Student: The target is a Nif11 domain-containing protein from Planctomycetaceae. The site is mostly helical and mixes hydrophobic side chains with acidic ones. How does an antibody cover such a surface without stranding charges that water would otherwise stabilize?

The target sequence is: MSNGEAAAQEEMVQALYAFGAEKMRDGASSQQVQAALMEEGVDQETSEMIVSQLSEARDSQQKEAAQKNMMFGALWCIGGMERG

The starting antibody Fv is: VH: EVQLQESGPSLVKPSQTLSLTCSVTGDSSFIGRQSWIRKFPGNKLEYMGYIWFGGQINYHPSLKSRISITRDTSKNQYYLQLNSVTTEDTATYYCARSISEYWGQGTSVTVSS VL: DIVLTQSPATLSVTPGDSVSLSCRASQSVNIALHWYQQKSHESPRLLIKYADLRESGIPSRFSGSGSGTDFTLSINSVETEDFGMYFCQQSSNGVATFGGGTKLEIK

Modelled complex:
């Protein structure tokens, strides 16, 4: 995998997390954020994972650790989204 | 402040291609869908399709064979092409960000011989 | 396509009245149902997103409720600036669709 491809996929994953976080800041419930992610083409399981990690990161001082774990997991799920 | 503005011809002949541009200003970053929507005479709205920030595109099934939505991110512009137009394509065309308050003013397009 | 049926087609009221506008979907849209207002010669204005989340800057007299197939937009104490068209829009499956609209007009 080239450095350019890894960087592009990481940028896409970061965009999806930023999208979800923005919706939460605007007052959207977890269910509402999940719906918004699925409209962007993210599957249900991945959307639930992203929302769960964003909620945990917001509620705790483990923000960086949760973000790192979510980025790793989301990279695997985003790859599936590209195939689907 | 984000602003969207549609531009293009107001009159197109049947069987030709309608081409419209949406110019976006005031946006330093955008995550979401950039959409085209039209309003027919009689106040009926139709969501035509969108292009997502990451490049994913989706079209209304009834238009899929003749619609194209593209973008130029360096110019922050989004484009609509609708091929083989008929008088039934006469409408006001809007560019908008999906599920948001950001809509262009709309541009009226008449398809007539 | 998911068909959204709005009722009534026209609602005639006096300022100060409270009203409810209905949107029924032909199949479940879960909570992916949004409400727009459109006044003459203006672009649509988003009021409520995802069934009940009021958009920033929208007065609290507007509220939304529902899930699945039956949705309601409520306006408490209609003001003169509220007259115009109201559209529901779903975004749950494929490309979005709009309802046919309800015209809110002065009695």
């Amino acid at each position: 995998m080239s450095n350019g491809e890894a960087a592009a996929q990481e940028e896409m994953v970061q965009a999806l997390y930023a999208f979800g976080a923005e919706k939460m800041r605007d007052g959207a419930s977890s269910q509402q954020v999940q719906a918004a992610l699925m409209e962007e083409g993210v599957d249900q399981e991945t959307s639930e994972m992203i929302v769960s990690q964003l909620s945990e990161a917001r509620d705790s001082q483990q923000k960086e650790a949760a973000q790192k774990n979510m980025m790793f997991g989301a990279l695997w799920c985003i790859g599936g989204m590209e195939r689907g | 402040e984000v602003q969207l503005q549609e531009s293009g011809p107001s009159l197109v002949k049947p069987s030709q291609t309608l081409s419209l541009t949406c110019s976006v200003t005031g946006d330093s970053s955008f995550i979401g869908r950039q959409s085209w929507i039209r309003k027919f005479p009689g106040n009926k709205l139709e969501y035509m399709g969108y292009i997502w920030f990451g490049g994913q595109i989706n079209y209304h099934p009834s238009l899929k064979s003749r619609i194209s939505i593209t973008r130029d991110t360096s110019k922050n512009q989004y484009y609509l092409q609708l091929n083989s137009v008929t008088t039934e394509d006469t409408a006001t065309y809007y560019c908008a960000r999906s599920i948001s308050e950001y809509w262009g003013q709309g541009t009226s397009v008449t398809v007539s011989s | 396509d998911i068909v959204l049926t709005q009722s009534p087609a026209t609602l005639s009221v006096t300022p100060g009245d409270s009203v409810s506008l209905s949107c029924r979907a032909s199949q479940s849209v879960n909570i992916a149902l949004h409400w727009y207002q459109q006044k003459s010669h203006e672009s649509p204005r988003l009021l409520i997103k995802y069934a009940d989340l009021r958009e920033s800057g929208i007065p609290s007299r507007f509220s939304g409720s529902g899930s699945g197939t039956d949705f309601t937009l409520s306006i408490n104490s209609v003001e003169t600036e509220d007259f115009g068209m109201y559209f529901c829009q779903q975004s749950s499956n494929g490309v979005a669709t709009f309802g046919g609209g309800t015209k809110l007009e002065i009695k």

Tutor: It has to balance close nonpolar contact with polar partners. All structures and outcomes here are computational predictions, and none comes from an assay. Numbering is sequential along each chain, with HC for the antibody's heavy chain and LC for its light chain.

At the start, HC I31 lies against target A15 and F19, and HC W52 against target M12 and E40. The LC meets the target between G27 and E39. This design is the current lead until another beats it.

Student: Can LC Y50N, in CDR-L2, be regarded as beneficial for engaging the target?

Tutor: No, it is predicted to be detrimental. The tyrosine rests on target Q32, A35 and A36, hydrogen bonds to E39, and bonds to Q32 through its backbone. With asparagine, no reliable placement emerges. Presumably it is too short to replace both the ring and its distant hydroxyl.

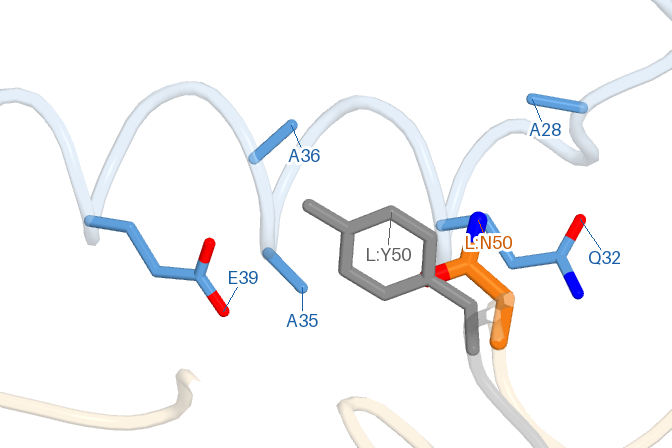
LC Y50N near target Q32, A35, A36 and E39, with the old side chain gray, the new one orange and target residues blue. These views use one predicted model apiece and draw its polar contacts as dashes; the text counts only contacts that most of the models share.

Student: Should I expect LC Y50R to leave binding intact, or change it?

Tutor: Expect a change for the worse. Arginine could in principle pair with target E39, but the complex again becomes uncertain. Length and charge seem poor replacements for a flat ring over the target's alanines.

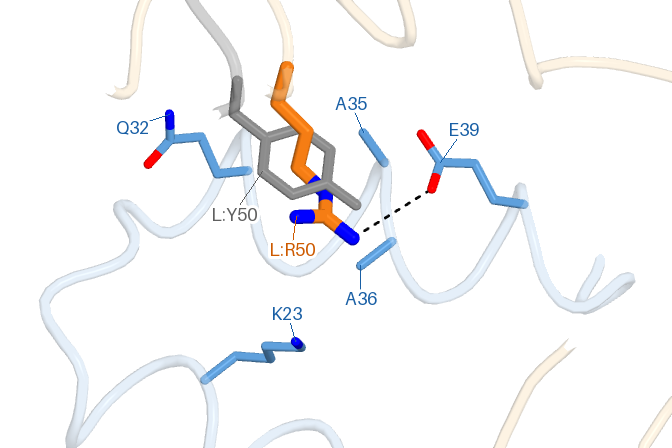
LC Y50R beside target K23, Q32, A35, A36 and E39.

Student: Could LC L53E/S91H cost the binder some of its grip?

Tutor: Yes, the predicted grip loosens. LC L53 covers target G27, A28 and Q32, while LC S91 in CDR-L3 hydrogen bonds to target E39. The new arrangement is unresolved. A charge on the nonpolar patch or a bulky ring at the serine's position could each be responsible.

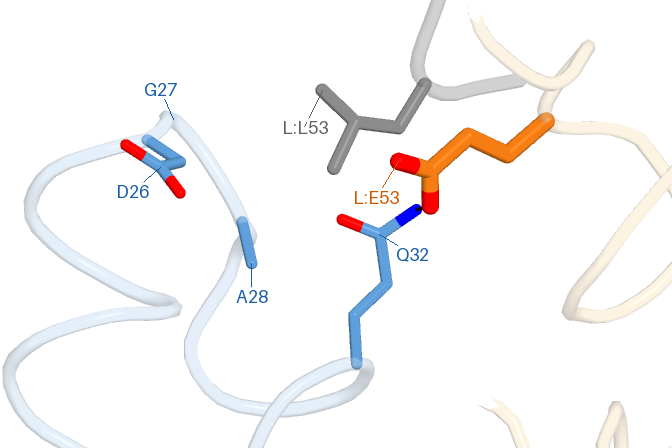
LC L53E with target D26, G27, A28 and Q32.

Student: What's the effect of HC Q56R on binding?

Tutor: Neutral, as modelled. Neither side chain at this CDR-H2 position keeps a lasting contact, so the added charge apparently finds no partner. The starting design remains the current lead.

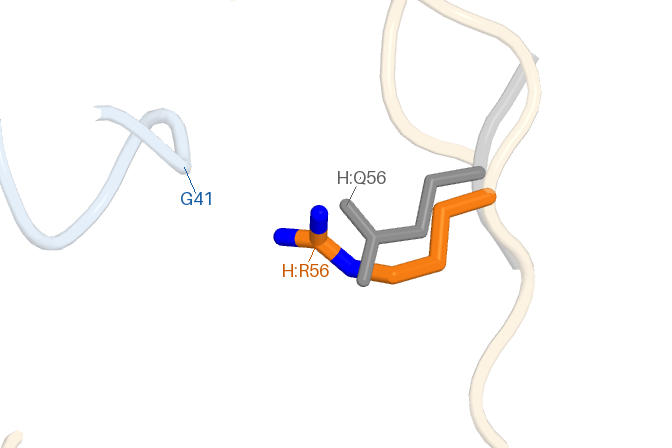
HC Q56R in relation to target G41.

Student: Does HC F53I with LC I31R count as beneficial?

Tutor: No, the pair is computed to be detrimental. HC F53 only grazes target A15, whereas LC I31 in CDR-L1 sits against target Q31, Q32 and A35. The variant has no dependable binding geometry. Losing the isoleucine's fit is a plausible cause, though the substitutions are not separated.

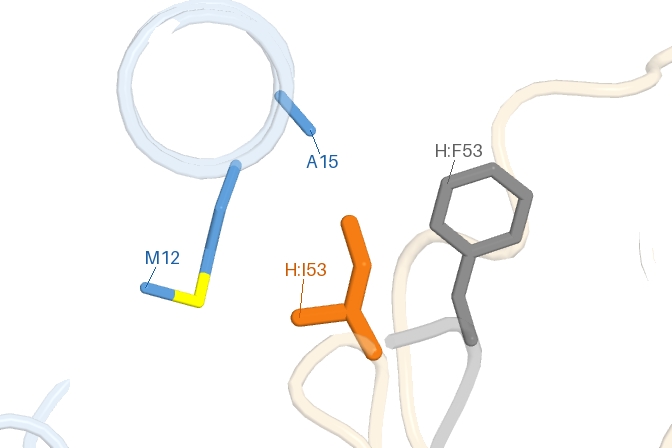
HC F53I near target M12 and A15.

Student: Should I expect HC F30P/I31V to preserve binding, or alter it?

Tutor: Expect a large change for the better, making this the current lead. In CDR-H1, F30 has no persistent contact, but proline settles against target M12 and A15. Valine keeps the isoleucine's contacts with target A15 and F19 and adds L16 and E40. HC W52 gains contact with target G41 but loses its hydrogen bond to E40. A stiffer loop with compact side chains may sit closer to the helix, although neither substitution can take sole credit.

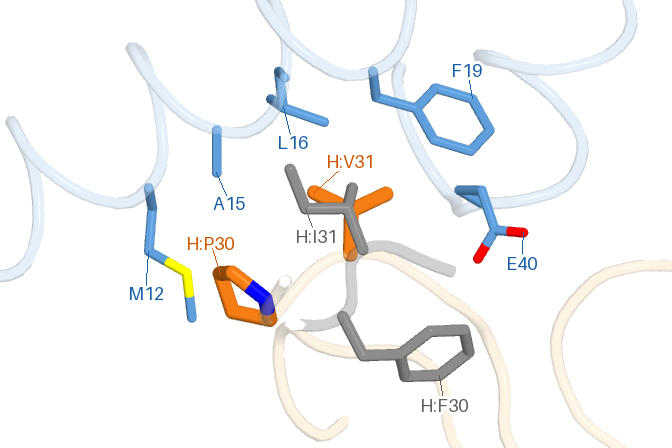
HC F30P/I31V against target M12, A15, L16, F19 and E40.

Student: Could HC G32L with LC A32V weaken the hold?

Tutor: No, the predicted hold tightens, and this becomes the current lead. HC G32 offers only a backbone hydrogen bond to target E40. As the binder shifts, leucine takes over target A15, L16 and F19 from HC V31 and also touches E40. LC V32 reaches target E39, where alanine makes no regular contact. HC R33 now forms a salt bridge with target E40, so the gain could have several sources.

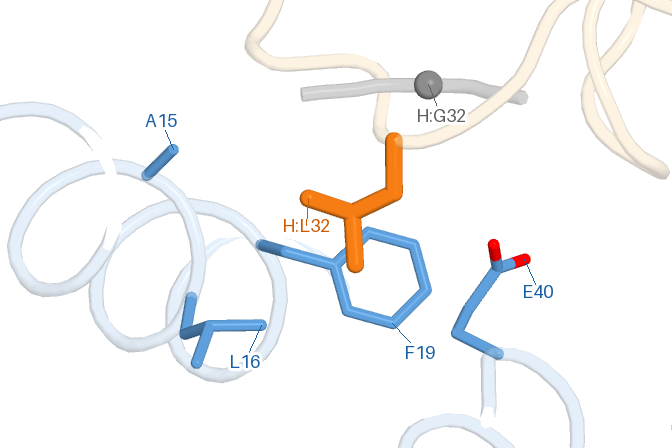
HC G32L facing target A15, L16, F19 and E40.

Student: What does HC R33V with LC L53G do to binding?

Tutor: Negative, and strongly so in the prediction. HC V33 still touches target E40 and bonds to it through the backbone, but cannot form the salt bridge. LC G53 gives up the leucine's cover of target G27 and A28, and HC L32 loses target A15 and L16. Both chains surrender contacts, so the blame cannot be divided.

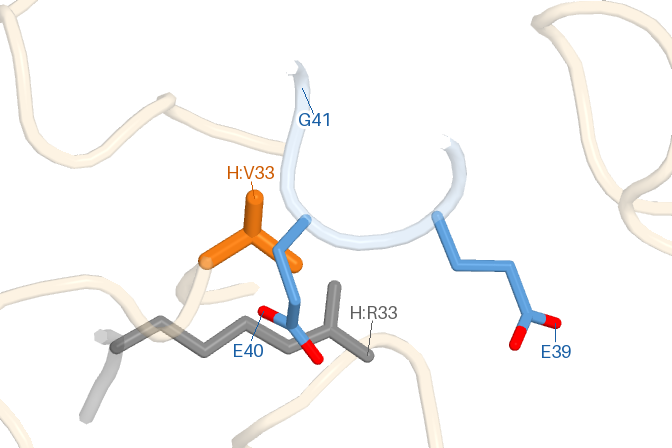
HC R33V next to target E39, E40 and G41.

Student: Can HC L32I with LC L53A be considered beneficial?

Tutor: No, it is predicted to be highly detrimental. HC I32 retains target L16, F19 and E40 but misses A15. LC A53 leaves target G27 and A28 and merely brushes Q32, while framework residue LC K49 loses its salt bridge to target D26. Shortening LC L53 is common to this design and the previous one, which suggests its bulk matters without proving it.

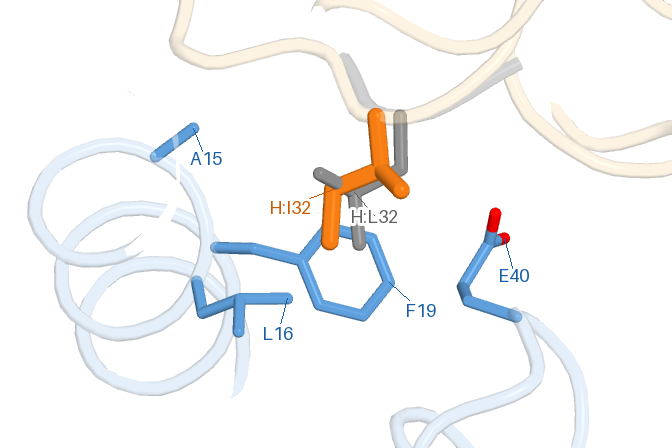
HC L32I with target A15, L16, F19 and E40.

Student: Should I expect HC L32G alone to leave binding intact, or change it?

Tutor: Expect it to stay about intact. Glycine abandons the hydrophobic patch, but the binder shifts and HC V31 moves onto target A15, F19 and E40. That apparently compensates, even with the HC R33 salt bridge gone. The patch seems to accept cover from either position. It also hints that LC V32, still present, contributed to the earlier gain. The current lead keeps its leucine.

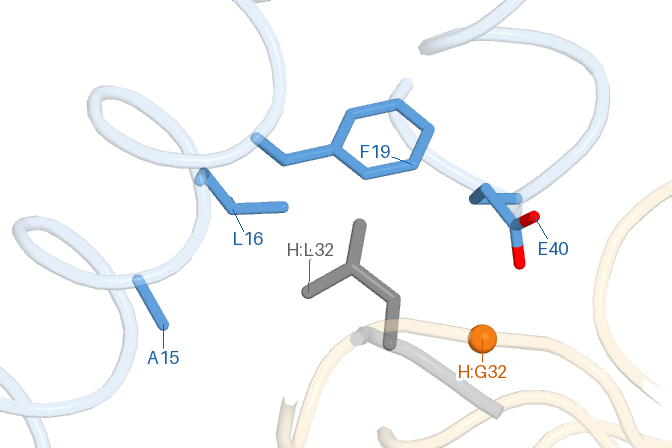
HC L32G with target A15, L16, F19 and E40.

Student: Could HC S98G, in CDR-H3, cost some grip?

Tutor: No, the modelled grip tightens, so this is now the current lead. The serine's hydrogen bond to target E40 disappears, and glycine makes no sustained contact. However, HC W52 regains its hydrogen bond to E40, and HC R33 keeps its salt bridge while lying less closely against that residue. Removing the serine may free the glutamate for a better arrangement of partners.

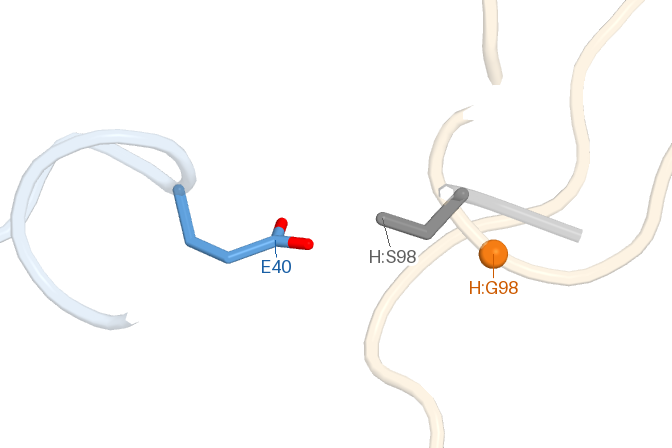
HC S98G near target E40.

Student: What's the effect of HC P30Y with LC V32K?

Tutor: Negative, by a wide computed margin. Tyrosine touches target A18 and E22, just as proline does by now. Lysine lies against target A35 and E39 without forming a salt bridge. Meanwhile, the hydrogen bonds from HC W52 to target E40 and from LC H34 to target E39 vanish, as does HC I99's contact with E40. The larger side chains may disturb the fit around these glutamates.

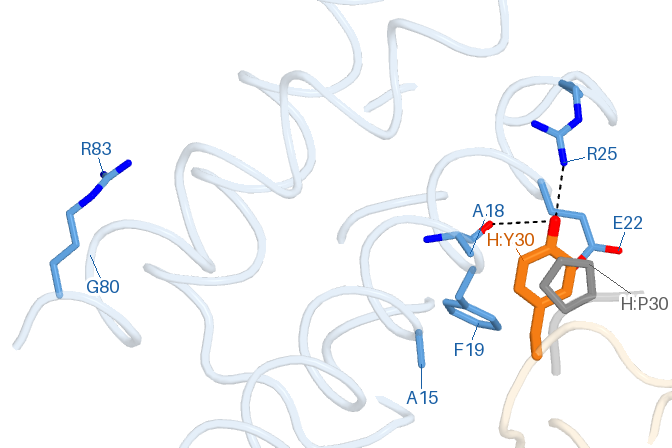
HC P30Y among target A15, A18, F19 and E22.

Student: Is HC R33E with LC K49R beneficial for engagement?

Tutor: No, it is predicted to be very detrimental. HC E33 puts a negative charge beside target E40, turning attraction into likely repulsion. LC R49 loses the lysine's salt bridge to target D26 while remaining near the positive target K23. Either change could hurt.

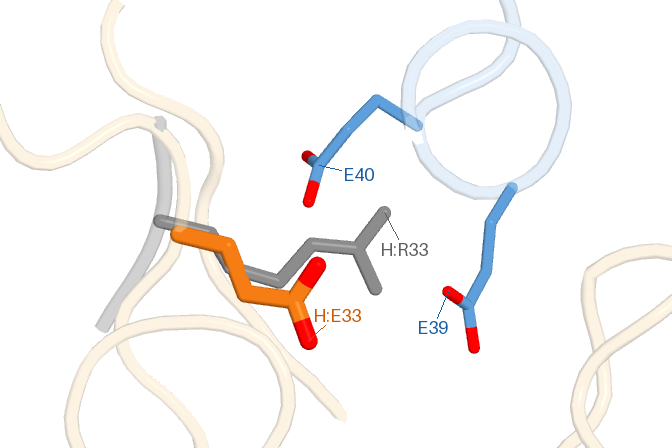
HC R33E beside target E39 and E40.

Student: Should I expect HC S28G with LC N30K to change binding?

Tutor: Expect it to remain essentially intact. HC position 28 stays off the target, and LC K30 drops the asparagine's faint contact with target Q31. A new hydrogen bond from HC S29 to target E22 brings no clear gain. These peripheral substitutions are not carried forward.

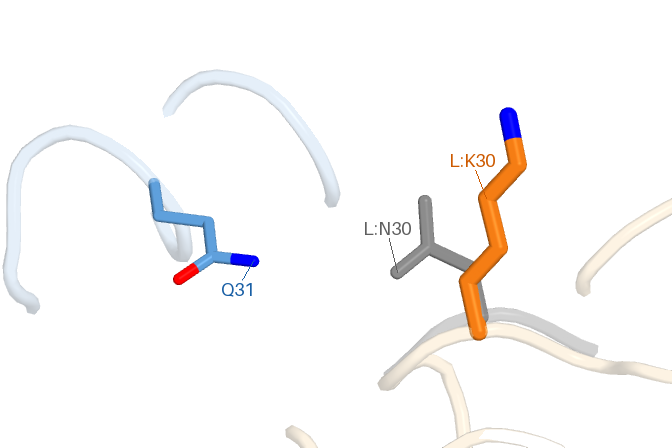
LC N30K near target Q31.

Student: Could HC P30L with LC Y50T loosen the grip?

Tutor: Yes, it is predicted to loosen. HC L30 keeps target A18 and E22, adding contact with F19 and a backbone hydrogen bond to E22. LC T50 hydrogen bonds to target Q32 but gives up A35, A36 and E39, and LC K49 loses its bridge to target D26. The missing ring is the likelier cause, given the other replacements of this tyrosine.

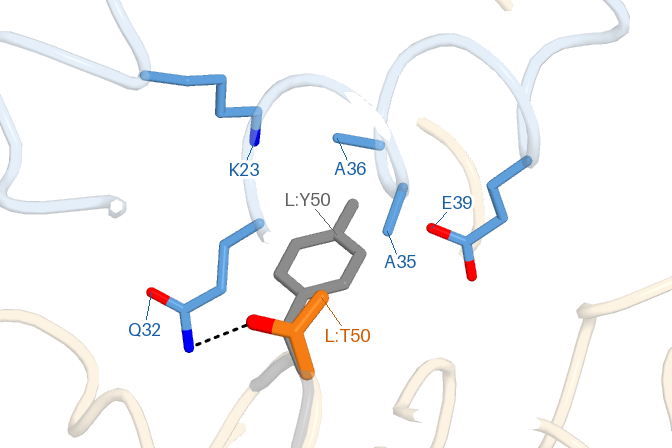
LC Y50T with target K23, Q32, A35, A36 and E39.

Student: How would you sum up the effect of HC S28F/R33Y on binding?

Tutor: Negative, and heavily so as modelled. Position 28 still makes no stable contact. Tyrosine leans on target E40 but cannot balance its charge. HC W52 also loses its hydrogen bond there, and HC F53 leaves target A15. Each replacement of HC R33 accompanies a large drop, though always alongside another substitution.

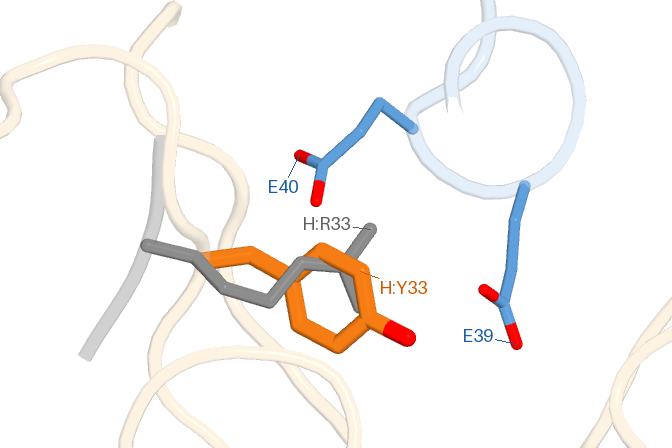
HC R33Y by target E39 and E40.

Student: Can HC I99S be regarded as beneficial?

Tutor: No, it is predicted to be inconsequential. This CDR-H3 isoleucine rests against target E39 and E40, whereas serine only skims F19, K23 and E40. The contacts do not explain why so little changes. The current lead stays as it is.

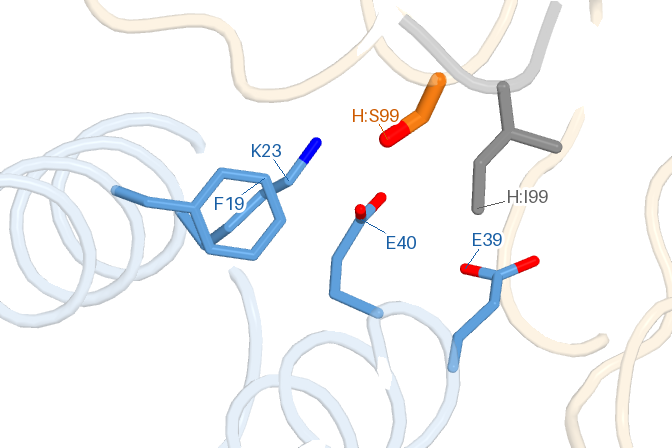
HC I99S near target F19, K23, E39 and E40.

Student: Should I expect HC Q56I with LC I31R to leave binding intact, or change it?

Tutor: Expect a large change for the worse. HC position 56 remains out of contact, while LC R31 forfeits the isoleucine's hold on target Q31, Q32 and A35. The binder shifts, separating LC Y50 from target Q32 and breaking LC K49's bridge to target D26. The arginine is the stronger suspect, since both designs containing it fare worse.

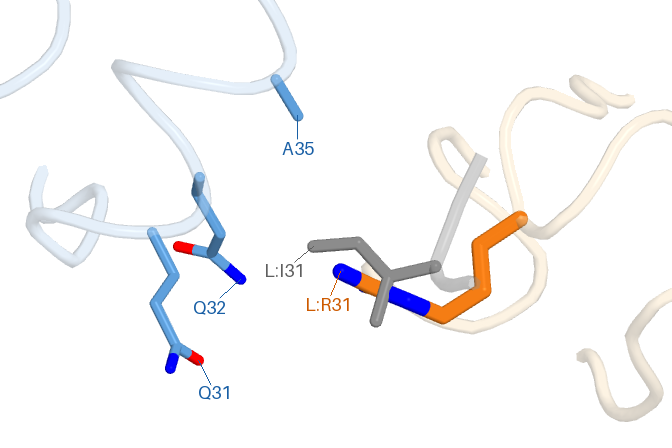
LC I31R with target Q31, Q32 and A35.

Student: Which design comes out best overall?

Tutor: The one carrying HC F30P/I31V/G32L/S98G and LC A32V. Its predicted binding is far better than at the start, and its interface is modelled with confidence.

Its sequences are: VH: EVQLQESGPSLVKPSQTLSLTCSVTGDSSPVLRQSWIRKFPGNKLEYMGYIWFGGQINYHPSLKSRISITRDTSKNQYYLQLNSVTTEDTATYYCARGISEYWGQGTSVTVSS VL: DIVLTQSPATLSVTPGDSVSLSCRASQSVNIVLHWYQQKSHESPRLLIKYADLRESGIPSRFSGSGSGTDFTLSINSVETEDFGMYFCQQSSNGVATFGGGTKLEIK

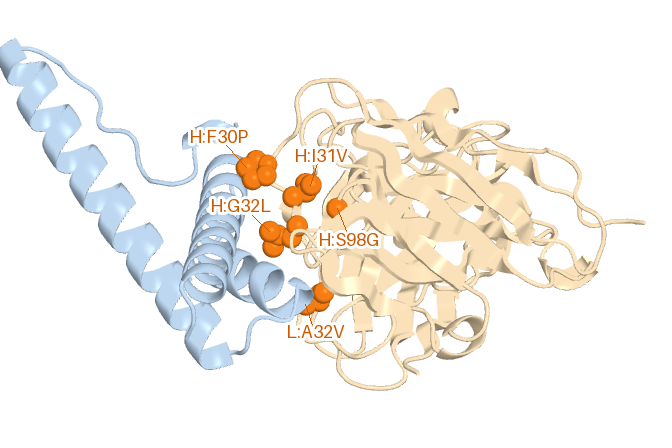
The whole final complex, with the target pale blue, the binder pale orange and side chains that differ from the start as orange spheres.

Student: What does this target want from a binder?

Tutor: The predictions favor a compact, nonpolar CDR-H1, with HC P30 against target A18 and E22, and HC V31 or L32 covering the patch around target A15 and F19. At target E40, they favor positive HC R33 and the hydrogen bond from HC W52, with glycine at HC 98.

On the LC, they favor aromatic Y50 across target Q32, A35, A36 and E39, supported by aliphatic I31, V32 and L53. LC H34 and S91 hydrogen bond to target E39, and LC K49 pairs with target D26.

They disfavor replacing LC Y50. From paired substitutions, and so less certainly, they also disfavor shrinking LC L53, removing the positive charge of HC R33, and putting charges at LC 31, 32 or 53. Even on this acidic site, added positive charge brings no predicted gain in these designs.